# Nanobody variants against an Enterobacter AraC family regulator

The target is an AraC family transcriptional regulator from the Enterobacter cloacae complex.

Target sequence: MQIQAWIKANCASDISMQNLADMAGMSLRNFNRRFKNATDMSPLQYLLTARIELAMNMLQSTNLCIQEIANAVGYQDIAHFNRQFKHKTTVSPGDYRKTVRAKMFSA

Starting nanobody, numbered sequentially along the chain: QVQLVESGGGLVQSGDSLRLSCTASGRTSSIYRIGWYRQAPGKRRELVADIDSDGDIYYADSVKGRFTISRDNTKDTVYLQMNSLKPEDTAVYYCNALDEVTVKFYWGKGTQVTVSS

Here is the predicted structure of the unmutated complex.
């Protein structure tokens, strides 16, 4: 089952762990256990990471504002997005954008 | 599916301390992250502090060293100890939880904290 690839491709959509378990043809309990054994992450942790990785790409490749990027990757509340982004990357989305763009033009 | 009830807000003077409590009920076993947000009049709601199920704690830069989040052994109640309060801490403080199963955020109704100079 390619659940990991599906999560990466669809991370911005409205996803529940029950939906993922159903797609995998498993109970939620069994899905969570198997997913963590395979990835060393819970399905939630994997989803949140995928959303932040998509946001990082969009920060580099588009001129969308931070609020638009947060919405595009599945966050309704920008404070939740900022918290998760900083957890994954250690910097704010705005600082990340400045850094990746400075490297493109200064090297 | 998750209900959050805040308490402990009030009117205090600059420099005072205040302790907020948030009690969760309902389907609490799947709460992944729980914590505190605040919203001052005319401002966006901002994260103050949270704690996840792994025990990782986050504080906003504006409250580091002054506020402490903690959870009791039951994991159904989370506290925000607010020391050295300033007028700029005046806001409605909301408890917020992220449910791991539904991937949804749940909000309390909020408790007012007012800090006068």

All structures and binding outcomes here are computed predictions, not measurements.

(1) With the replacement D52E in CDR2, predicted binding improves on the starting design. Binder D52 has no steady contact, whereas E52 lies against target R83, forms a salt bridge with it and hydrogen-bonds to target Q84. The extra methylene presumably brings the carboxylate within reach. Binder R33 trades its packing on R83 and its bond to Q84 for contact with target H80, and binder Y32 gains target Q45 and L48. This variant becomes the working design.

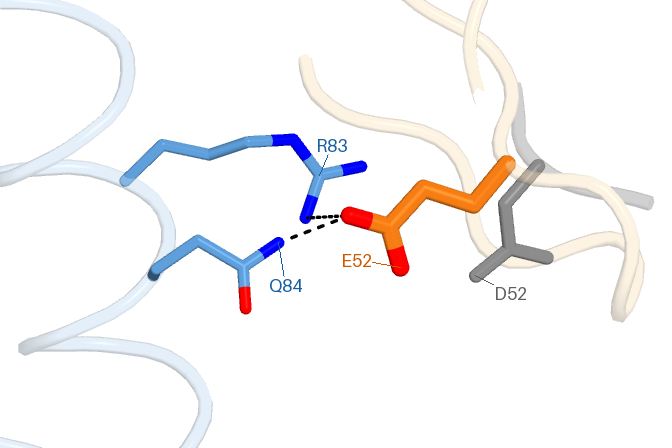
D52E beside target R83 and Q84, with the old side chain gray, the new one orange and target residues blue. Each close-up shows one of several predicted models, with close polar atoms joined by dashes; only those that persist from model to model count as bonds in the text.

(2) If I had to sum up the prediction for Y32L, it would be far worse. In the working design, this CDR1 tyrosine rests on L44, Q45 and L48 of a target helix. The leucine variant cannot be placed reliably, so I can only infer that a smaller, branched side chain fails to cover the surface that the ring spans. Y32 stays.

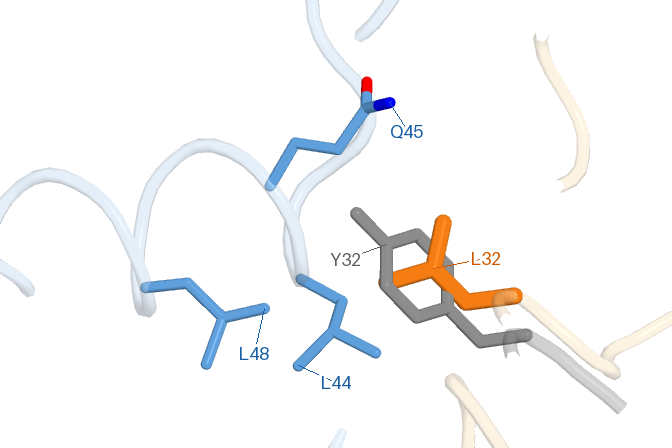
Y32L with target L44, Q45 and L48.

(3) Carrying E52I and D56Y, the modelled complex appears far less stable than the working design. Both CDR2 acids form salt bridges with target R83, and E52 also bonds to target Q84. Without them, no dependable binding geometry emerges. Stripping negative charge from around the arginine is a plausible cause, though the replacements cannot be judged separately. Neither is kept.

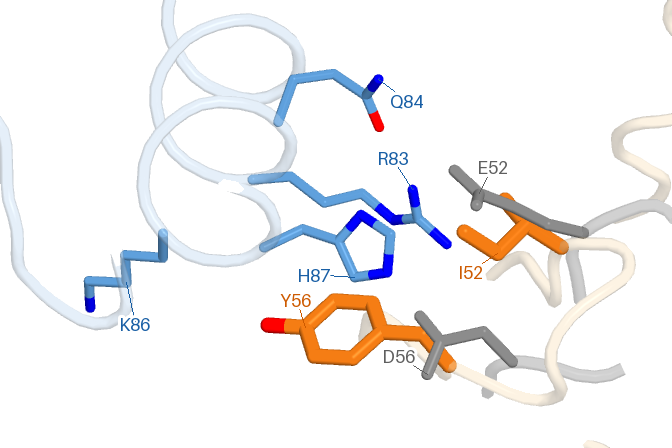
E52I and D56Y with target R83, Q84, K86 and H87.

(4) For E52Q with F105Y, the call is improved predicted binding. Binder Q52 keeps the packing against target R83 and swaps the salt bridge for a hydrogen bond, but loses target Q84. In CDR3, F105 touches target D77 and H80, while Y105 also reaches target Q76 and hydrogen-bonds to H80. A ring with a hydroxyl seems suited to this polar patch, although this variant alone cannot assign credit. Both replacements enter the working design.

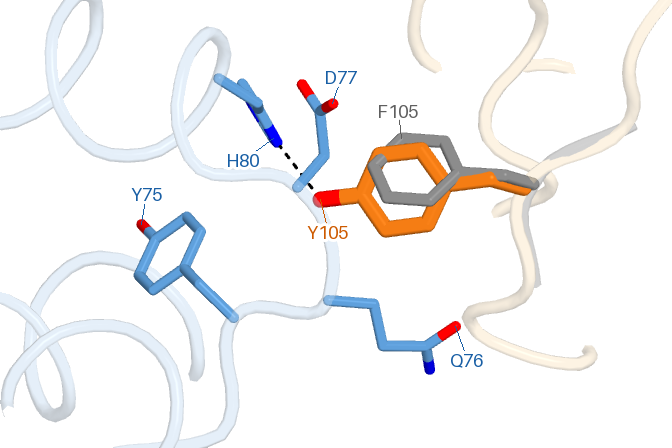
F105Y with target Y75, Q76, D77 and H80.

(5) My short verdict on Y58L with L98V is far worse, as computed. Binder Y58 in CDR2 leans on target R83, and binder L98 in CDR3 on target L44. Both side chains shrink, and the nanobody finds no convincing placement. The cause could be the loss of a flat ring against the arginine, a shorter hydrophobic reach toward L44, or both. The pair is dropped.

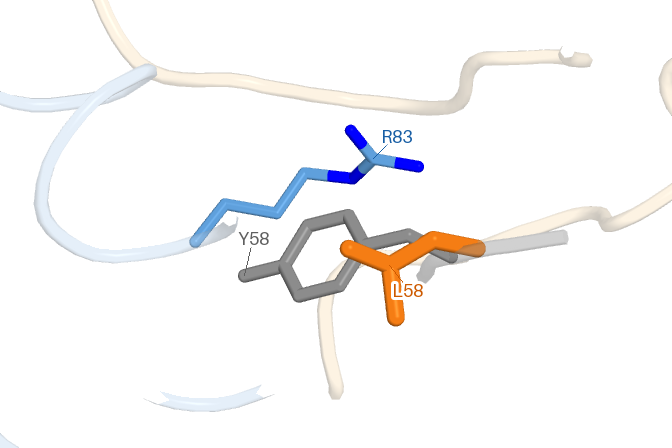
Y58L with target R83.

(6) With Q52E, S53N and V101E, the predicted complex looks about as stable as the working design. Binder E52 regains its salt bridge to target R83 and its bond to Q84, while position 53 has no steady partner before or after. Binder E101, like the valine, makes a backbone hydrogen bond to target M17 and touches target L28. The restored salt bridge brings no evident net gain, and the working design stands.

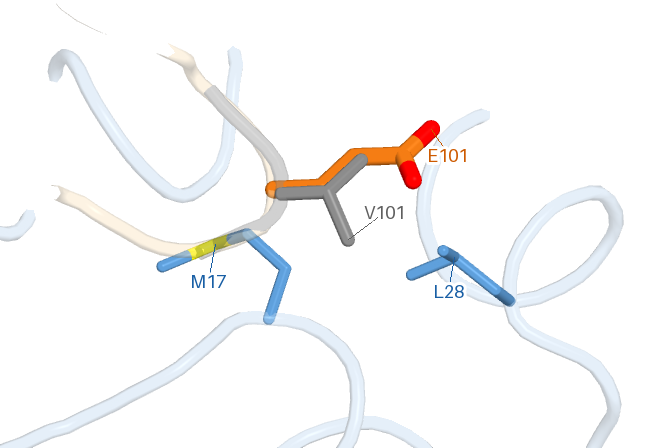
V101E with target M17 and L28.

(7) V101E alone leaves predicted binding essentially unchanged. The hydrogen bond from this CDR3 residue to target M17 joins the two main chains, so it asks little of the side chain. Contact with target L28 also survives, probably because the methylenes of glutamate can stand in for valine. The working design keeps V101.

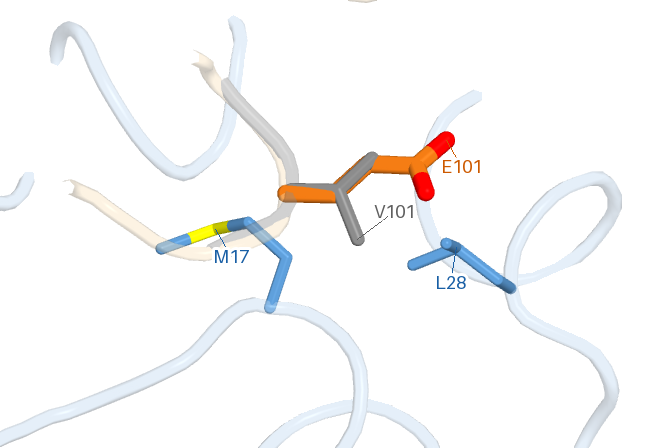
V101E beside target M17 and L28.

(8) In a word, the prediction for Y59D is neutral. Neither tyrosine nor aspartate at this CDR2 position makes steady contact with the target, which probably explains why such a large change in size and charge passes unnoticed. The variant is not taken forward.

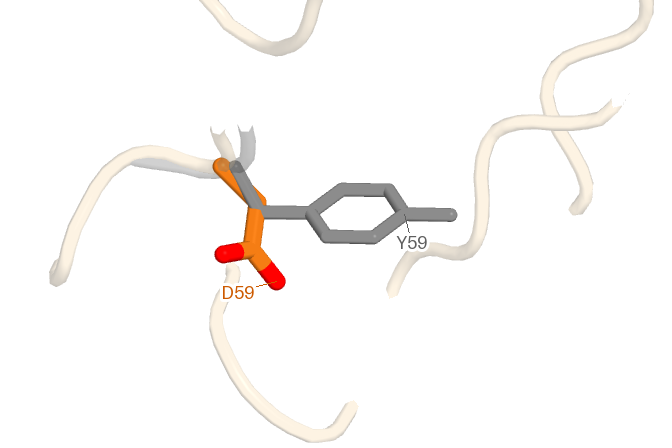
Y59D, with no target residue near enough to draw.

(9) Carrying Y58F, the complex is modelled as roughly as stable as the working design. Phenylalanine lies against target R83 just as tyrosine does, so the hydroxyl seems dispensable and the ring probably supplies the contact. That fits variant 5, although the leucine there came with a second replacement. Y58 is retained.

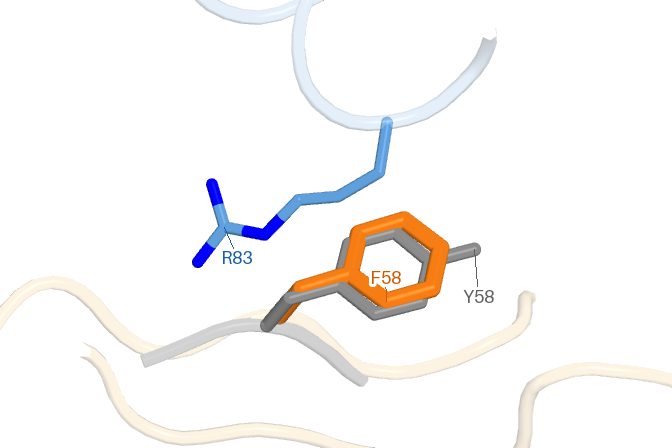
Y58F with target R83.

(10) Q52D with T102K weakens predicted binding relative to the working design. Binder Q52 packs and hydrogen-bonds with target R83, but the shorter aspartate only grazes it. Binder position 102 merely brushes target I15 and S16, whether threonine or lysine. Together with variant 1, this suggests that charge at 52 is little use without reach, though a cost from the lysine cannot be excluded. Both are set aside.

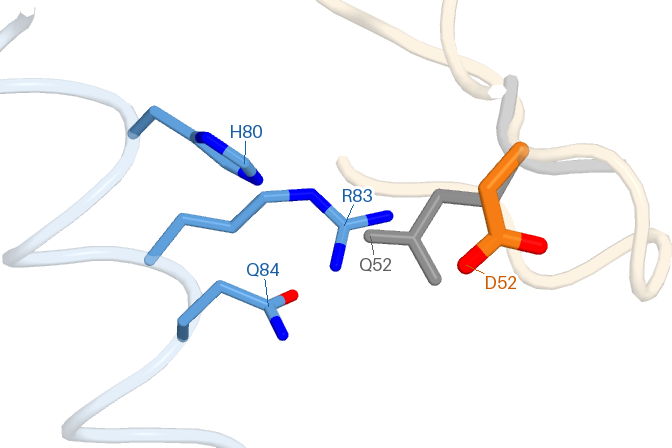
Q52D with target H80, R83 and Q84.

(11) If I had to give V101I one word, it would be neutral, going by the prediction. Isoleucine preserves the backbone bond to target M17 and the contact with target L28. Its extra carbon finds no new partner, so more hydrophobic bulk seems to offer little here. The working design is unchanged.

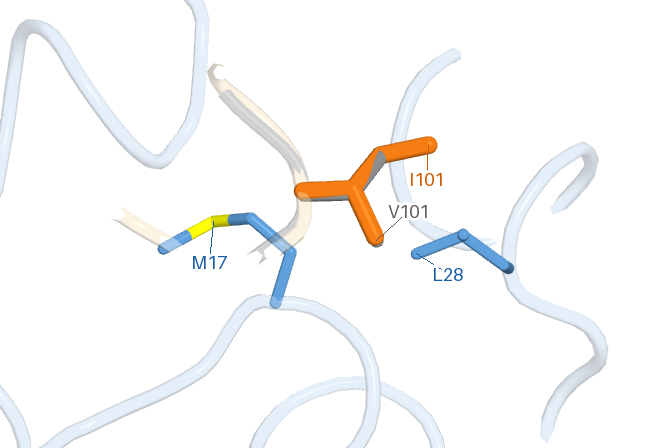
V101I with target M17 and L28.

(12) With Q52L, V101E and Y105Q, the computed complex appears far less stable. Binder L52 still touches target R83 but cannot hydrogen-bond to it, and Q105 loses the tyrosine's hold on target Q76, D77 and H80. The nanobody shifts, so that E101 only skims target M17, L28 and N32, and framework Y37 lets go of D77. Since V101E is tolerated alone, I suspect position 52, position 105 or both. Nothing is carried forward.

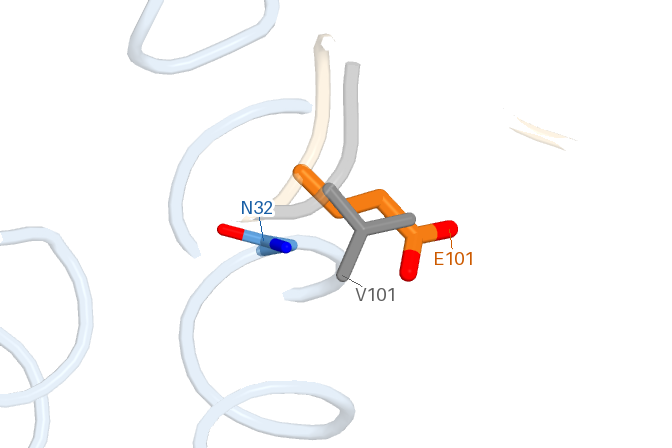
V101E with target N32, the old binder superimposed on the new pose.

(13) For Y105G, predicted binding is greatly weakened. Glycine removes the ring that sits against target Q76, D77 and H80, along with the side chain's hydrogen-bonding group, and no trustworthy pose results. This single replacement shows how much the model depends on position 105, presumably for packing, though glycine may also loosen CDR3. Y105 stays.

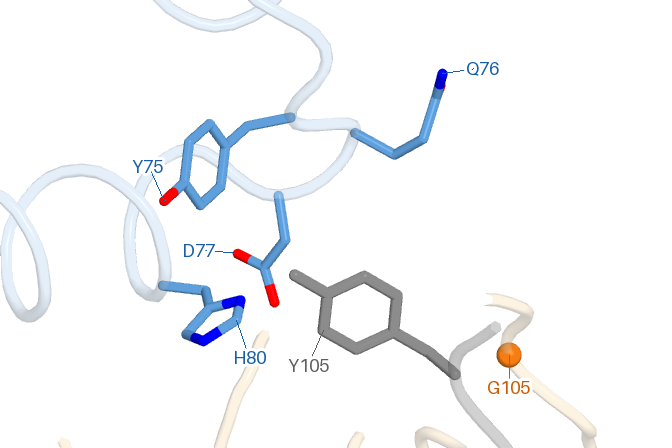
Y105G with target Y75, Q76, D77 and H80.

(14) Summed up in a word, S53N with V101E is predicted to be neutral. Binder position 53 still has no steady contact, and E101 keeps target M17 and L28. Neither replacement is adopted. Variant 6 differs only by Q52E and fares alike, so glutamine and glutamate look interchangeable at 52 in this background. That points to F105Y as the likelier source of the gain in variant 4.

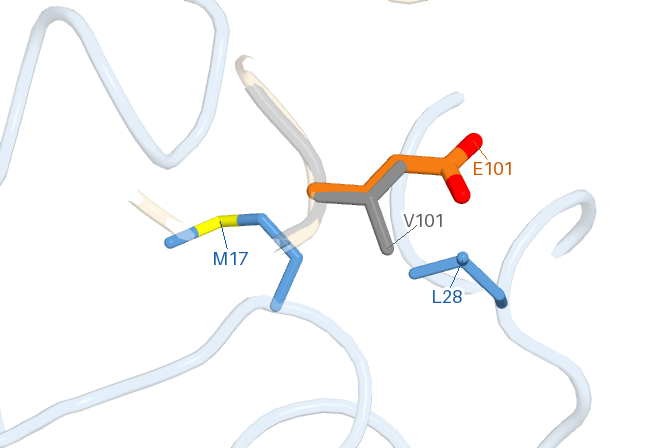
V101E shown with target M17 and L28.

(15) Carrying D50N, the modelled complex looks far less stable than the working design. Binder D50 in CDR2 sits against target R83 and forms a salt bridge with it. Asparagine is nearly the same size but uncharged, and the variant has no reliable docked arrangement. I infer that the charge itself matters here, more than it does at 52. D50 is kept.

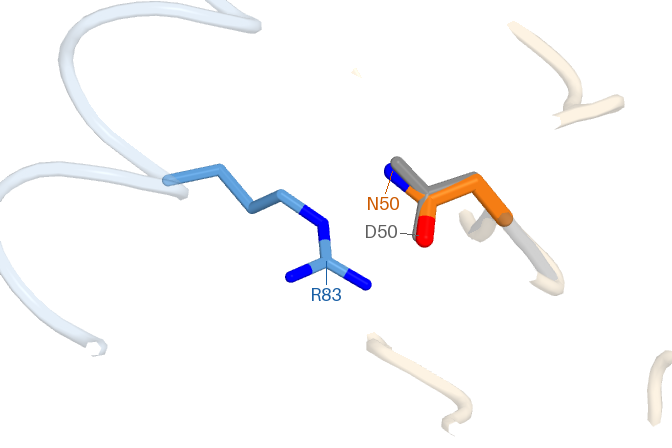
D50N with target R83, the variant superimposed on the earlier design's pose.

(16) With R33E, Y59D and V101E, predicted binding improves on the working design. Binder R33 in CDR1 touches target H80 but holds a positive charge near target R83. E33 instead packs and forms a salt bridge with R83, and hydrogen-bonds to target Q84. Contacts at binder 59 and 101 are unchanged. Elsewhere, binder Y37 moves from target D77 to H80 and R83, Y58 gains target H87, and Y32 loses target L48. Because Y59D and V101E are each neutral alone, turning repulsion into attraction at 33 is the likely explanation. All three join the working design.

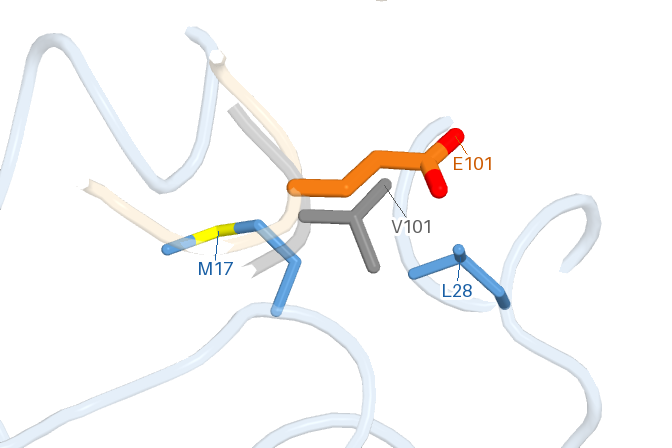
V101E alongside target M17 and L28.

(17) Put briefly, E101P with Y105F is predicted to be far worse. Binder P101 retains the backbone bond to target M17 and the contact with L28, while F105 keeps target H80 but loses target Y75, which Y105 now touches. Binder Y37 and Y58 shed contacts as E33, D50 and D56 gain some. These modest changes do not explain so large a drop; the missing hydroxyl or proline's rigidity could contribute. Neither replacement is kept.

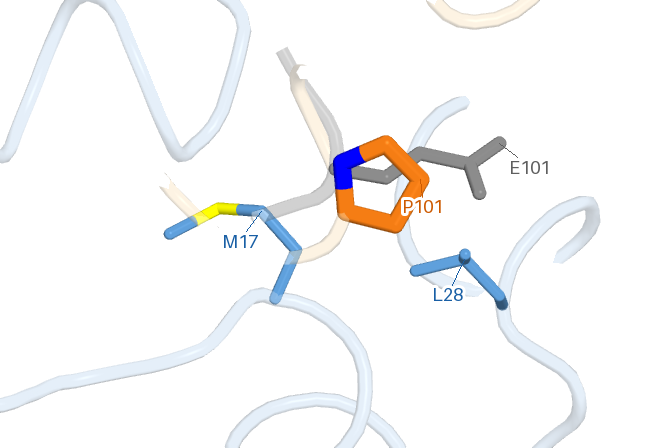
E101P with target M17 and L28.

(18) Bearing E33L, T102V and Y105F, the complex is computed to be far less stable than the working design, with no credible pose to inspect. Leucine cannot reproduce the salt bridge from binder E33 to target R83 or its bond to Q84. Phenylalanine removes the hydroxyl from the ring beside target Y75 and H80, while binder T102 only brushes target I15 and S16. I suspect 33 and 105, but cannot separate the effects. The variant is discarded.

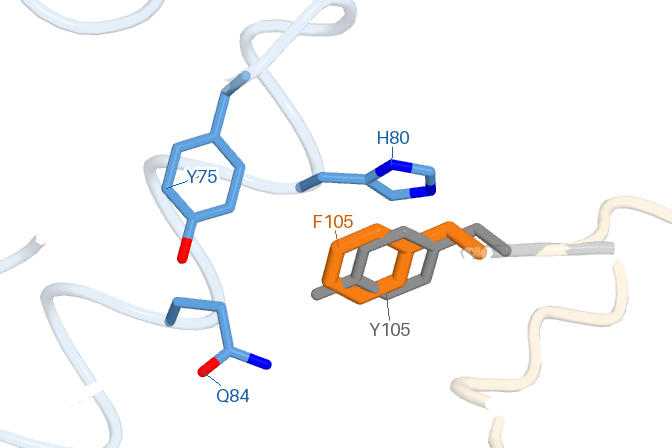
Y105F with target Y75, H80 and Q84.

(19) For Q52E with L98A, the call is much weaker predicted binding. Binder Q52 now only grazes target R83 and H87, and E52 forms a salt bridge with R83. Alanine loses the light contacts of binder L98 with target L44, L48 and Q84, while Y32 loses target Q45 and Y37 loses R83. L98 may support the surrounding packing, consistent with variant 5, or another acid near binder E33 and D50 may be one too many. The working design stands.

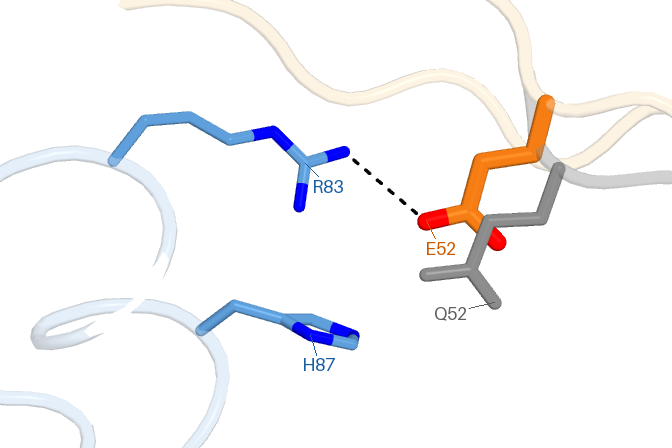
Q52E with target R83 and H87.

The best design overall is variant 16, which carries R33E, D52Q, Y59D, V101E and F105Y and is predicted to bind far better than the starting nanobody.

Final sequence: QVQLVESGGGLVQSGDSLRLSCTASGRTSSIYEIGWYRQAPGKRRELVADIQSDGDIYDADSVKGRFTISRDNTKDTVYLQMNSLKPEDTAVYYCNALDEETVKYYWGKGTQVTVSS

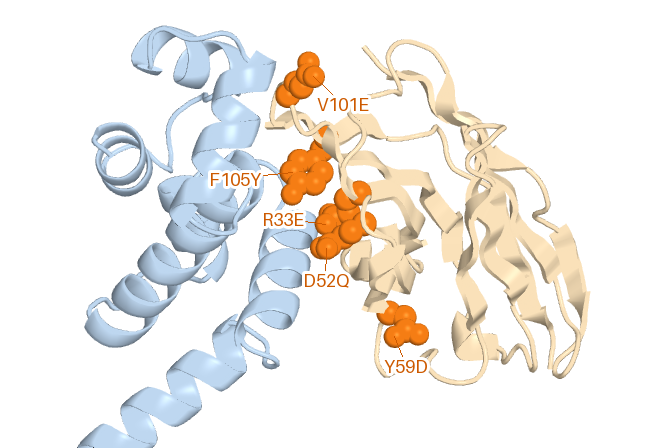
The final complex, with the target pale blue, the binder pale orange and side chains that differ from the start as orange spheres.

The predictions favor a binder that surrounds target R83 with acids and packing surfaces: aspartate at 50, glutamate at 33 and an aromatic ring at 58. Binder position 52 does better with glutamine or glutamate than with the shorter aspartate, and glutamine is the supported choice once E33 is present. Target H80 is best met by tyrosine at 105, accompanied by binder Y37, N96 and W107. The helix bearing target L44 favors tyrosine at 32 and probably leucine at 98, with binder E100 and V103 alongside. Salt bridges from binder R45, D61 and K104 to target D77, K86 and D14, respectively, also appear in the final interface, though no variant tests them.

Binder position 101 bonds through its backbone and accepts valine, isoleucine or glutamate, while 53 and 59 tolerate the replacements tried. For predicted affinity, the clearest things to avoid are neutralizing D50 and removing the ring at 32 or 105. Variants with several replacements also argue, less directly, against a positive charge at 33, aliphatic side chains at 33 or 52, a smaller residue at 98 and phenylalanine at 105.